# Shaping a minibinder for FliW, edit by edit

The target is the flagellar assembly factor FliW from Microbacteriaceae, or possibly one domain of it. Its binding site combines strands bearing arginine, tyrosine and aliphatic side chains with several surrounding loops.

Target sequence: MTTTVEFLAAPVGLEPLRDFQLSPVDGADHLYALRSLADPDVRLYLLDGMLFPSYAPELTDEQAAELALRSSDDAALYLVVNPSTAQMTVNLLAPIVVNARSGRAAQVILEDKTWSIAAPLSGLI

Starting minibinder, 92 residues: HLSLEEQVELVLKKIEKFMKKHGLTESQFAAAHMKDGGVLSHYNPNGDIDVIIIDENDKALYNGKASQLDKLSKKERKKISKQLQKIIKALN

A model of the two together, with the target as the first chain:
Amino acid sequence: MTTTVEFLAAPVGLEPLRDFQLSPVDGADHLYALRSLADPDVRLYLLDGMLFPSYAPELTDEQAAELALRSSDDAALYLVVNPSTAQMTVNLLAPIVVNARSGRAAQVILEDKTWSIAAPLSGLI
Amino acid sequence: HLSLEEQVELVLKKIEKFMKKHGLTESQFAAAHMKDGGVLSHYNPNGDIDVIIIDENDKALYNGKASQLDKLSKKERKKISKQLQKIIKALN
């Protein structure tokens, strides 16, 4: 399912881009492309956070309020995929959080700094 | 003439070299340099490499073991080789 996503503030390093299209990668389950609407050459690859059942990060009340989240069930989590010469990794510290009702989004830097910015992905792809 | 598996390994080495040369983190590289598609890889302990080869339209041209690439049909191998060569050229 292709979905329009609007960031409250541009993802880190992608200023001033805020409007993106999130679409599945055809042929790769749970992998998504996040492509800028304003600059189609800009794209990231994301994995659906549901692949990681033990990944249950806590947002601050302020972070949740800025996204107008009424409960954790309103939040869809996506993890930025980093390319690697040794192993594909995902950023667990700064998930992309989408309000599933509205399409409003943010890249949230979690308060718990024990989450890895480059966690290895094994067996899932 | 490199095999497809060798071309994948060359792409991965060129990504590492490019990132080091330009002082890029993995995230900075991904955001700026995967516009033409890319190669995502996972190295298994037994030495096998799982790969996803993605074109500019966000379609996976291949999703499987790198060791199985050269067993694909001639038509599929040609398509994948063109994509890998495009990525290699962009990383020079």

Every structure and binding outcome here comes from computation, and none has been measured.

At the start, the binder's second helix lies against the target loop around P83, and its first strand pairs with target M88. A binder loop carrying D58 and A60 meets target D26, R35 and R43. Each step edits the working design, meaning the best binder so far, and is compared with it.

## 1. H42→R + A60→K

With H42→R + A60→K, computed binding goes down. Binder H42 originally rests against target L121 and S122, while binder A60 shares a backbone hydrogen bond with target D26 and packs against G27. The variant cannot be placed reliably, so its contacts offer no explanation. The starting binder remains the working design.

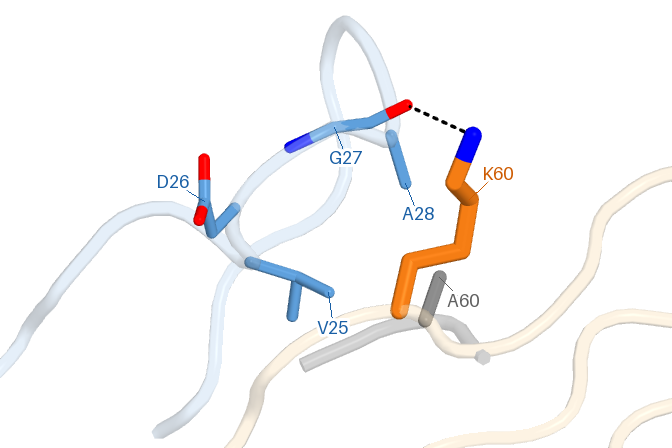
Binder A60→K beside target V25, D26, G27 and A28, with the old side chain gray, the new one orange and target residues blue. In every panel, a dashed line is a polar contact in that particular model; the description keeps to bonds found in a majority of the models.

## 2. F29→A + A30→I + A60→H

The combination F29→A + A30→I + A60→H is predicted to be severely damaging. Binder F29 and A30 both meet target P83 beforehand, and no dependable pose emerges afterward. Position 60 again receives a larger residue, which may crowd its close approach to the target backbone, but the helix edits could equally be responsible. All are dropped.

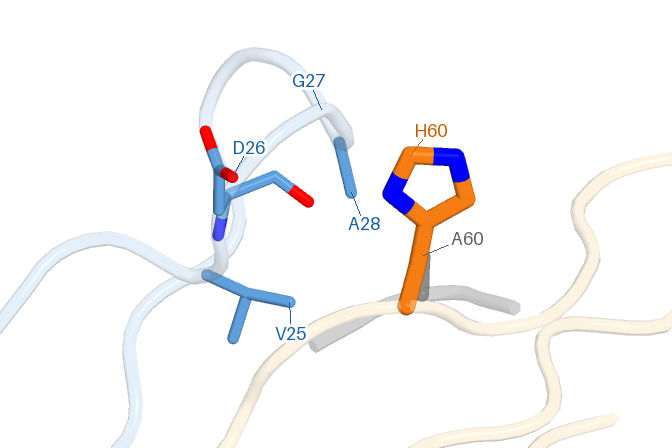
Binder A60→H with the target loop from V25 to A28.

## 3. A30→G + L40→R

Predicted affinity is lower for A30→G + L40→R. Glycine gives up alanine's contact with target P83. Binder L40 sits among hydrophobic target L31, V81 and M88, whereas arginine lies against target Y45 and P83 instead, plausibly because a charge suits the original patch poorly. Binder S27 also loses its hydrogen bond to target N82. Neither edit is kept.

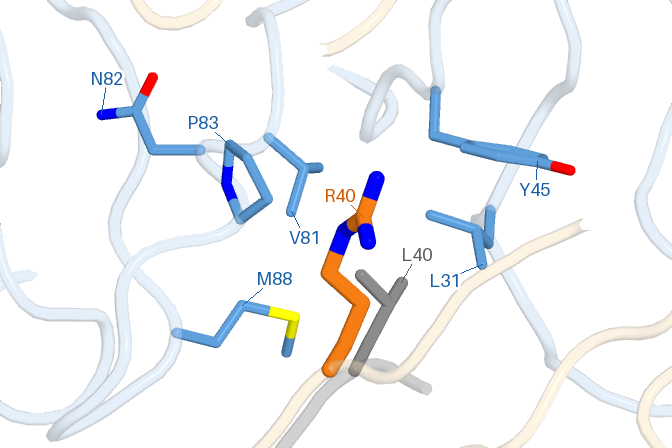
Binder L40→R among target L31, Y45, V81, P83 and M88.

## 4. A30→V + A32→R

With A30→V + A32→R, computed binding goes up. In the second helix, valine keeps the contact with target P83, reaches target Y45 and adds a backbone hydrogen bond to target R43. Arginine lies against target V42, where alanine had no steady partner.

Between them, binder A31 gains a backbone-to-backbone hydrogen bond with target R43. Some contacts elsewhere disappear, but closer engagement with this target strand may outweigh them. Both edits enter the working design.

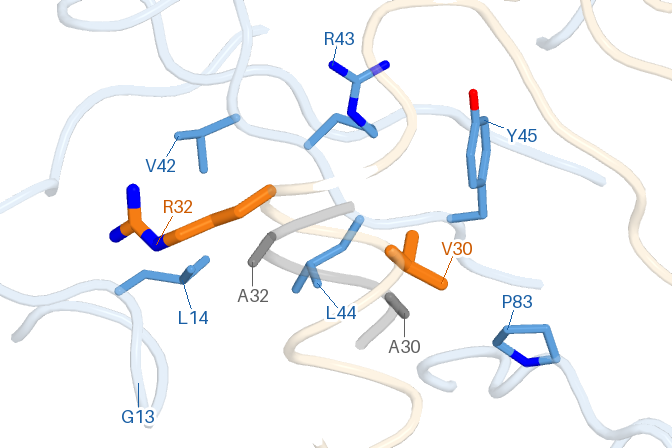
Binder A30→V + A32→R near target V42, R43, Y45 and P83.

## 5. L12→D + V30→A

The pair L12→D + V30→A is predicted to be tolerated, with little net change. Binder position 12, in the first helix, only grazes target T85 with either side chain. Alanine at 30 retains target P83 but loses Y45 and R43. This hints that binder R32 matters more than V30 in step 4, although the accompanying edit prevents a clean test. The working design keeps L12 and V30.

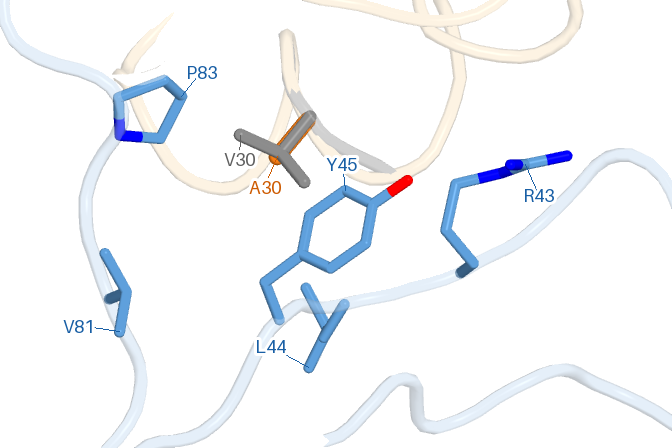
Binder V30→A facing target R43, Y45 and P83.

## 6. A31→E + K35→E + K59→G

Predicted affinity is far lower after A31→E + K35→E + K59→G. Binder E31 keeps the backbone bond to target R43 but presses a carboxylate against hydrophobic target L14 and L44. In the following loop, binder E35 puts a negative charge beside target D41. Both look unfavorable, while binder position 59 hardly engages the target before or after. The edits are discarded.

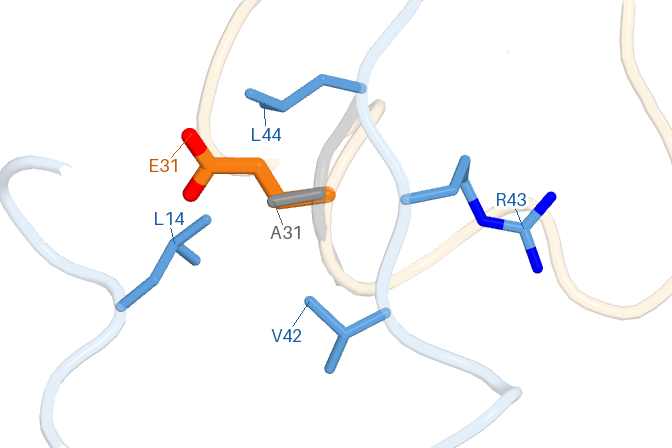
Binder A31→E with target L14, V42, R43 and L44.

## 7. A31→L + R32→V

For A31→L + R32→V, computed binding goes down sharply. The new leucine reaches target L14 but loses alanine's backbone pairing with target R43, and valine gives up arginine's contact with target V42. Binder V30 also lets go of target R43 and Y45. An added hydrophobic contact may be a poor trade if its bulk displaces the helix. The working design stands.

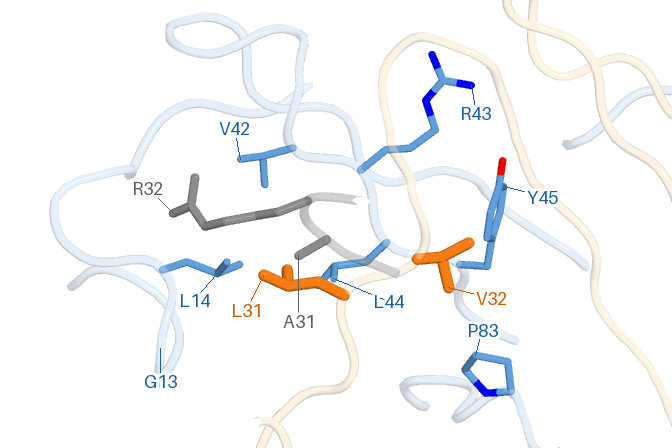
Binder A31→L + R32→V near target L14, V42, R43 and Y45.

## 8. E26→P + Y43→Q

Together, E26→P + Y43→Q are predicted to be advantageous. The contacts do not explain why: proline keeps target N82 but loses P83, and glutamine surrenders tyrosine's hydrogen bond to target T85, only brushing A86 and Q87. Proline might steady the beginning of the binder's second helix, but the edits are not tested separately. Both are carried forward.

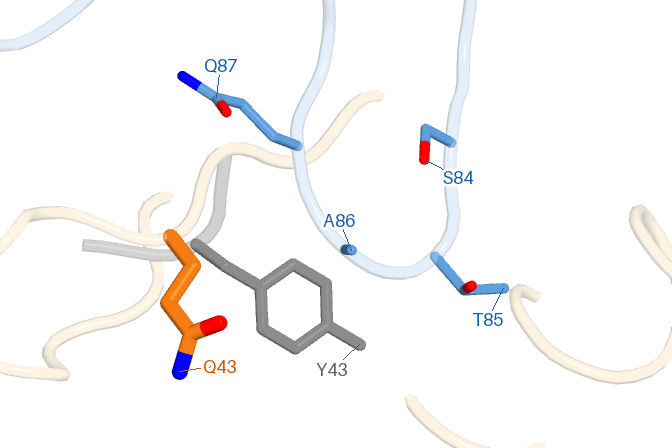
Binder Y43→Q beside the target loop from S84 to Q87.

## 9. S27→F + D58→V

The edits S27→F + D58→V are predicted to be damaging. Phenylalanine gains packing against target L14, L44 and V80. Valine also finds neighbors, but cannot reproduce aspartate's salt bridges with target R35 and R43 or its hydrogen bond to target Y45. Losing that well-matched polar network probably costs more than the new packing returns. Neither edit is retained.

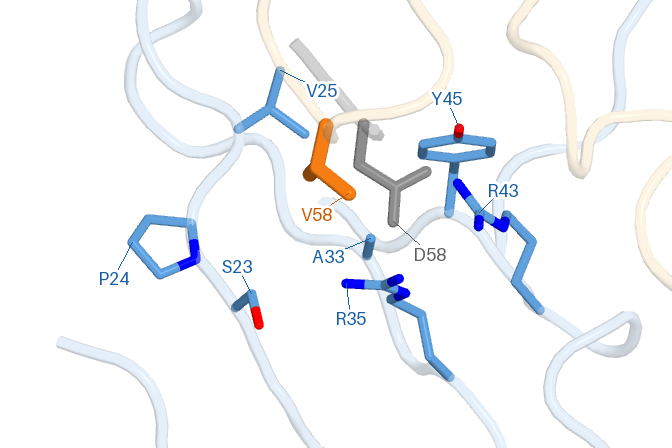
Binder D58→V among target V25, A33, R35, R43 and Y45.

## 10. E5→F + I15→M + I54→L

Predicted affinity is higher with E5→F + I15→M + I54→L. Flexible methionine reaches from the first helix to target P83, where isoleucine made no lasting contact. Binder position 54 meets target Y45 before and after, and position 5 stays off the interface. Binder V30 also regains its backbone bond to target R43. Methionine offers the most visible explanation, though its effect is not isolated. All three join the working design.

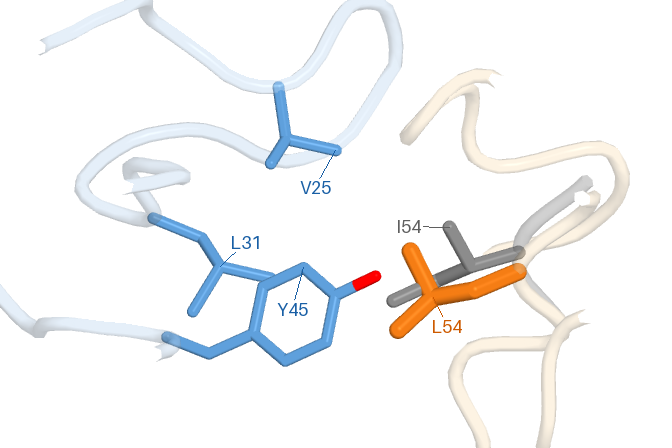
Binder I54→L with target V25, L31 and Y45.

## 11. Q43→Y + I49→Y + D50→M

Computed binding goes up with Q43→Y + I49→Y + D50→M. The restored tyrosine in the first strand now lies against target Q87. In the second strand, binder Y49 skims target T85 and A86, while binder M50 has no steady target partner. Binder L12 and L40 gain contacts with target T85 and L31, respectively, suggesting a small resettling of the interface.

All three edits are kept. Tyrosine's return is a reminder that belonging to a favorable pair in step 8 does not show that glutamine itself helps.

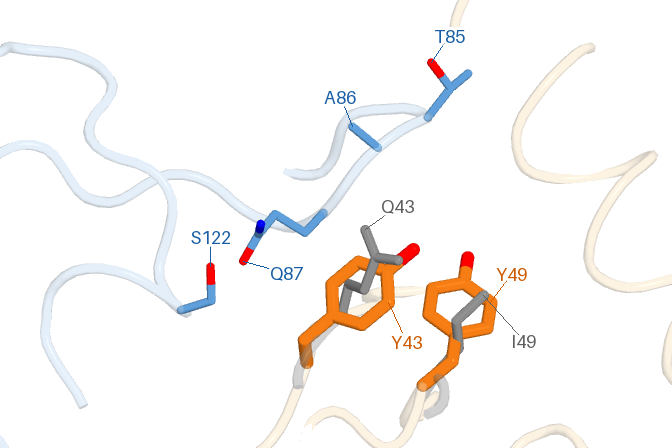
Binder Q43→Y + I49→Y near target T85, A86, Q87 and S122.

## 12. F18→Y + L54→I

Predicted affinity is about the same after F18→Y + L54→I. Neither aromatic residue at binder position 18 holds a target contact, and isoleucine meets target Y45 just as leucine does. Either aliphatic shape seems adequate against that ring. The working design stays as it is.

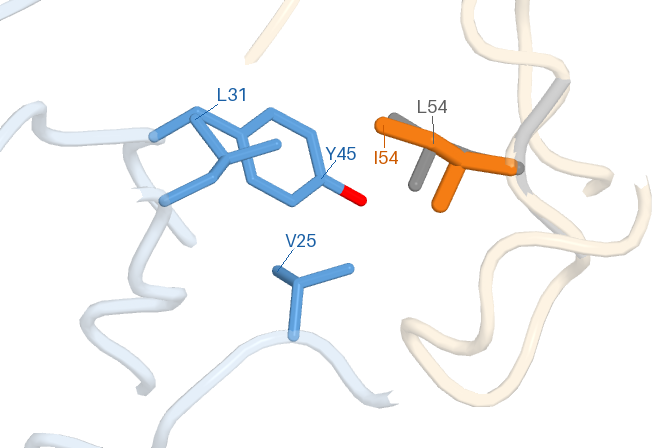
Binder L54→I with target V25, L31 and Y45.

## 13. L12→T + M34→Q + P45→I

The set L12→T + M34→Q + P45→I is predicted to be damaging. Binder position 12 loosens its contact with target T85, as does loop position 45 with target I125. Glutamine preserves methionine's backbone bond to target R43, but binder V30 loses its own. With changes so scattered, the cost cannot be assigned to one edit, and none is kept.

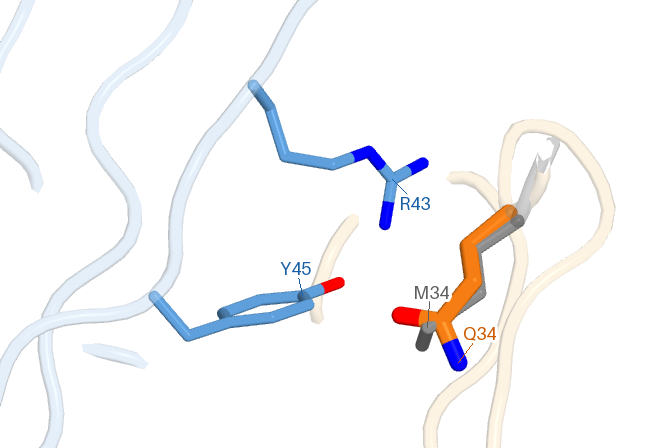
Binder M34→Q beside target R43 and Y45.

## 14. S27→Q + A31→D + M34→D

With S27→Q + A31→D + M34→D, predicted affinity is much lower. Glutamine loses serine's hydrogen bond to target N82. Binder D31 trades backbone pairing with target R43 for contact with target L14, a poor partner for a charge. Binder D34 does form a salt bridge with target R43, but binder D58 separates from target Y45. The new ion pair apparently cannot offset these losses, and the variant is set aside.

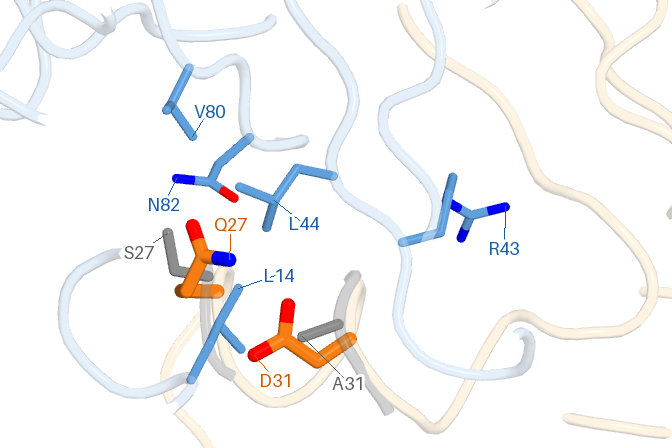
Binder S27→Q + A31→D among target L14, R43, L44, V80 and N82.

## 15. M34→Q + L54→I

Computed binding goes down for M34→Q + L54→I. Glutamine now lies against target Y45 without methionine's backbone bond to target R43. Binder V30 loses its bond to that arginine too, and binder D58 loses its hydrogen bond to the tyrosine. Since L54→I keeps its contact and appears tolerated in step 12, glutamine is the likelier cause. The working design is unchanged.

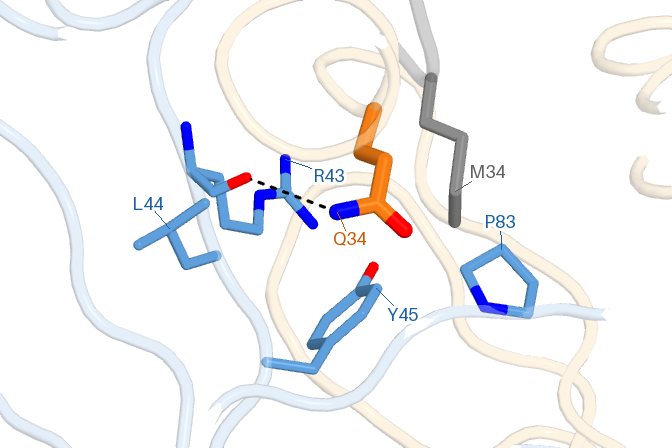
Binder M34→Q with target R43, L44, Y45 and P83.

## 16. E16→T + I52→V

The pair E16→T + I52→V is predicted to be tolerated, without a clear gain. Threonine hydrogen-bonds to target T85 where glutamate simply rested against it, while binder L12 loses contact there. The shorter valine scarcely reaches target A28, which isoleucine packs against. These small changes may cancel, and neither edit is adopted.

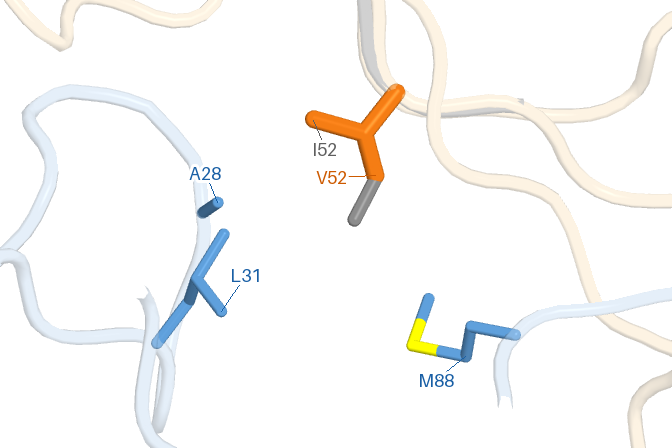
Binder I52→V near target A28, L31 and M88.

## 17. A31→T + M34→Q

After A31→T + M34→Q, predicted affinity is lower. Threonine meets target L14, like the other replacements for binder A31, and backbone pairing with target R43 is lost. Glutamine hydrogen-bonds to that arginine's backbone, but binder V30 loses target R43 and Y45, and binder R32 leaves target V42. Even modest bulk at 31 may unsettle the helix, though glutamine is also suspect. Both edits are dropped.

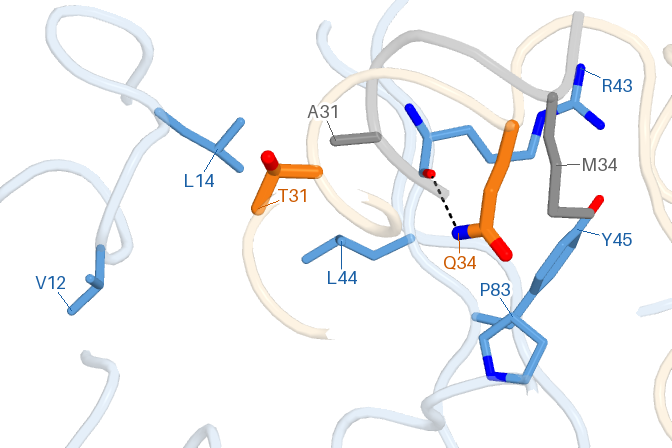
Binder A31→T + M34→Q near target L14, R43, L44 and Y45.

## 18. V30→L + M34→E

The combination V30→L + M34→E is predicted to be damaging. Leucine keeps valine's contacts and adds packing against target R43 and L44, while glutamate retains the backbone bond to target R43. The contacts alone do not account for the decline, although every tested variant that replaces binder M34 fares worse. These edits are not kept.

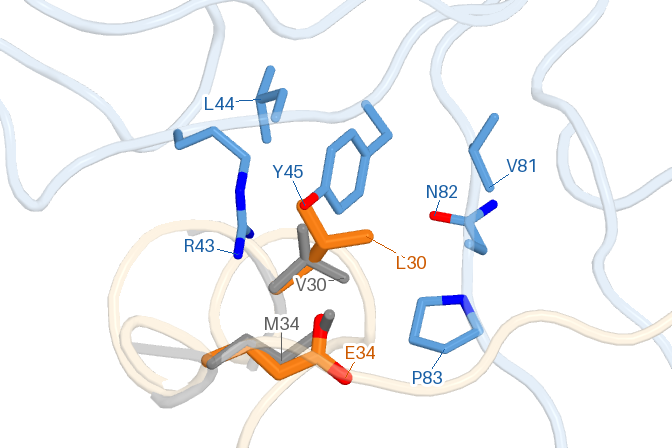
Binder V30→L + M34→E among target R43, L44, Y45 and P83.

## The resulting design

The best design overall is the working design from step 11, with far higher predicted affinity than the start. It carries E5→F + I15→M + E26→P + A30→V + A32→R + I49→Y + D50→M + I54→L.

Final sequence: HLSLFEQVELVLKKMEKFMKKHGLTPSQFVARHMKDGGVLSHYNPNGDYMVIILDENDKALYNGKASQLDKLSKKERKKISKQLQKIIKALN

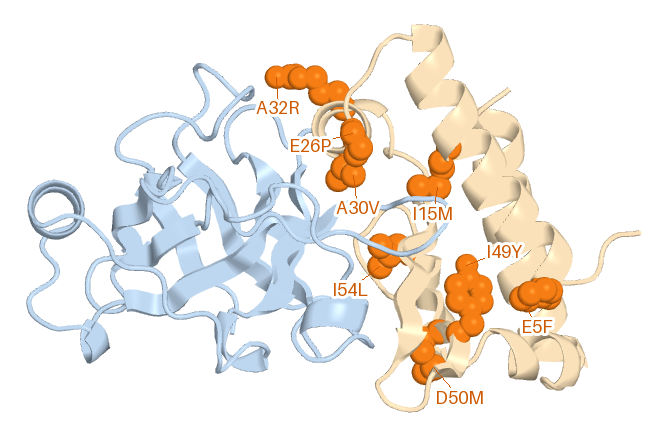
The whole final complex, with the target pale blue, the binder pale orange and side chains that differ from the start as orange spheres.

## What FliW wants from a binder

The predictions favor a second helix and adjoining loop that sit close to target R43, with backbone hydrogen bonds from binder V30, A31 and M34. Small alanine is preferred at 31 and nonpolar methionine at 34, although this evidence comes from combined edits. Complementary charges surround them: binder R32 pairs with target D39, binder K35 with target D41, and binder D58 with target R35 and R43.

Hydrophobic packing supports this modelled core. Binder M15, V30 and L40 gather around target P83, with L40 also meeting target L31 and M88, and either leucine or isoleucine at binder position 54 suits target Y45. Binder S27 hydrogen-bonds to target N82, while binder S41 and A60 pair with the backbones of target M88 and D26.

The predictions disfavor variants with bulk or negative charge at binder position 31, polar replacements at 34, an acid at 35, arginine at 40, a nonpolar residue at 58 or large residues at 60. Across the series, they tend to favor preserving backbone pairing and matched charges over adding side-chain contacts at their expense.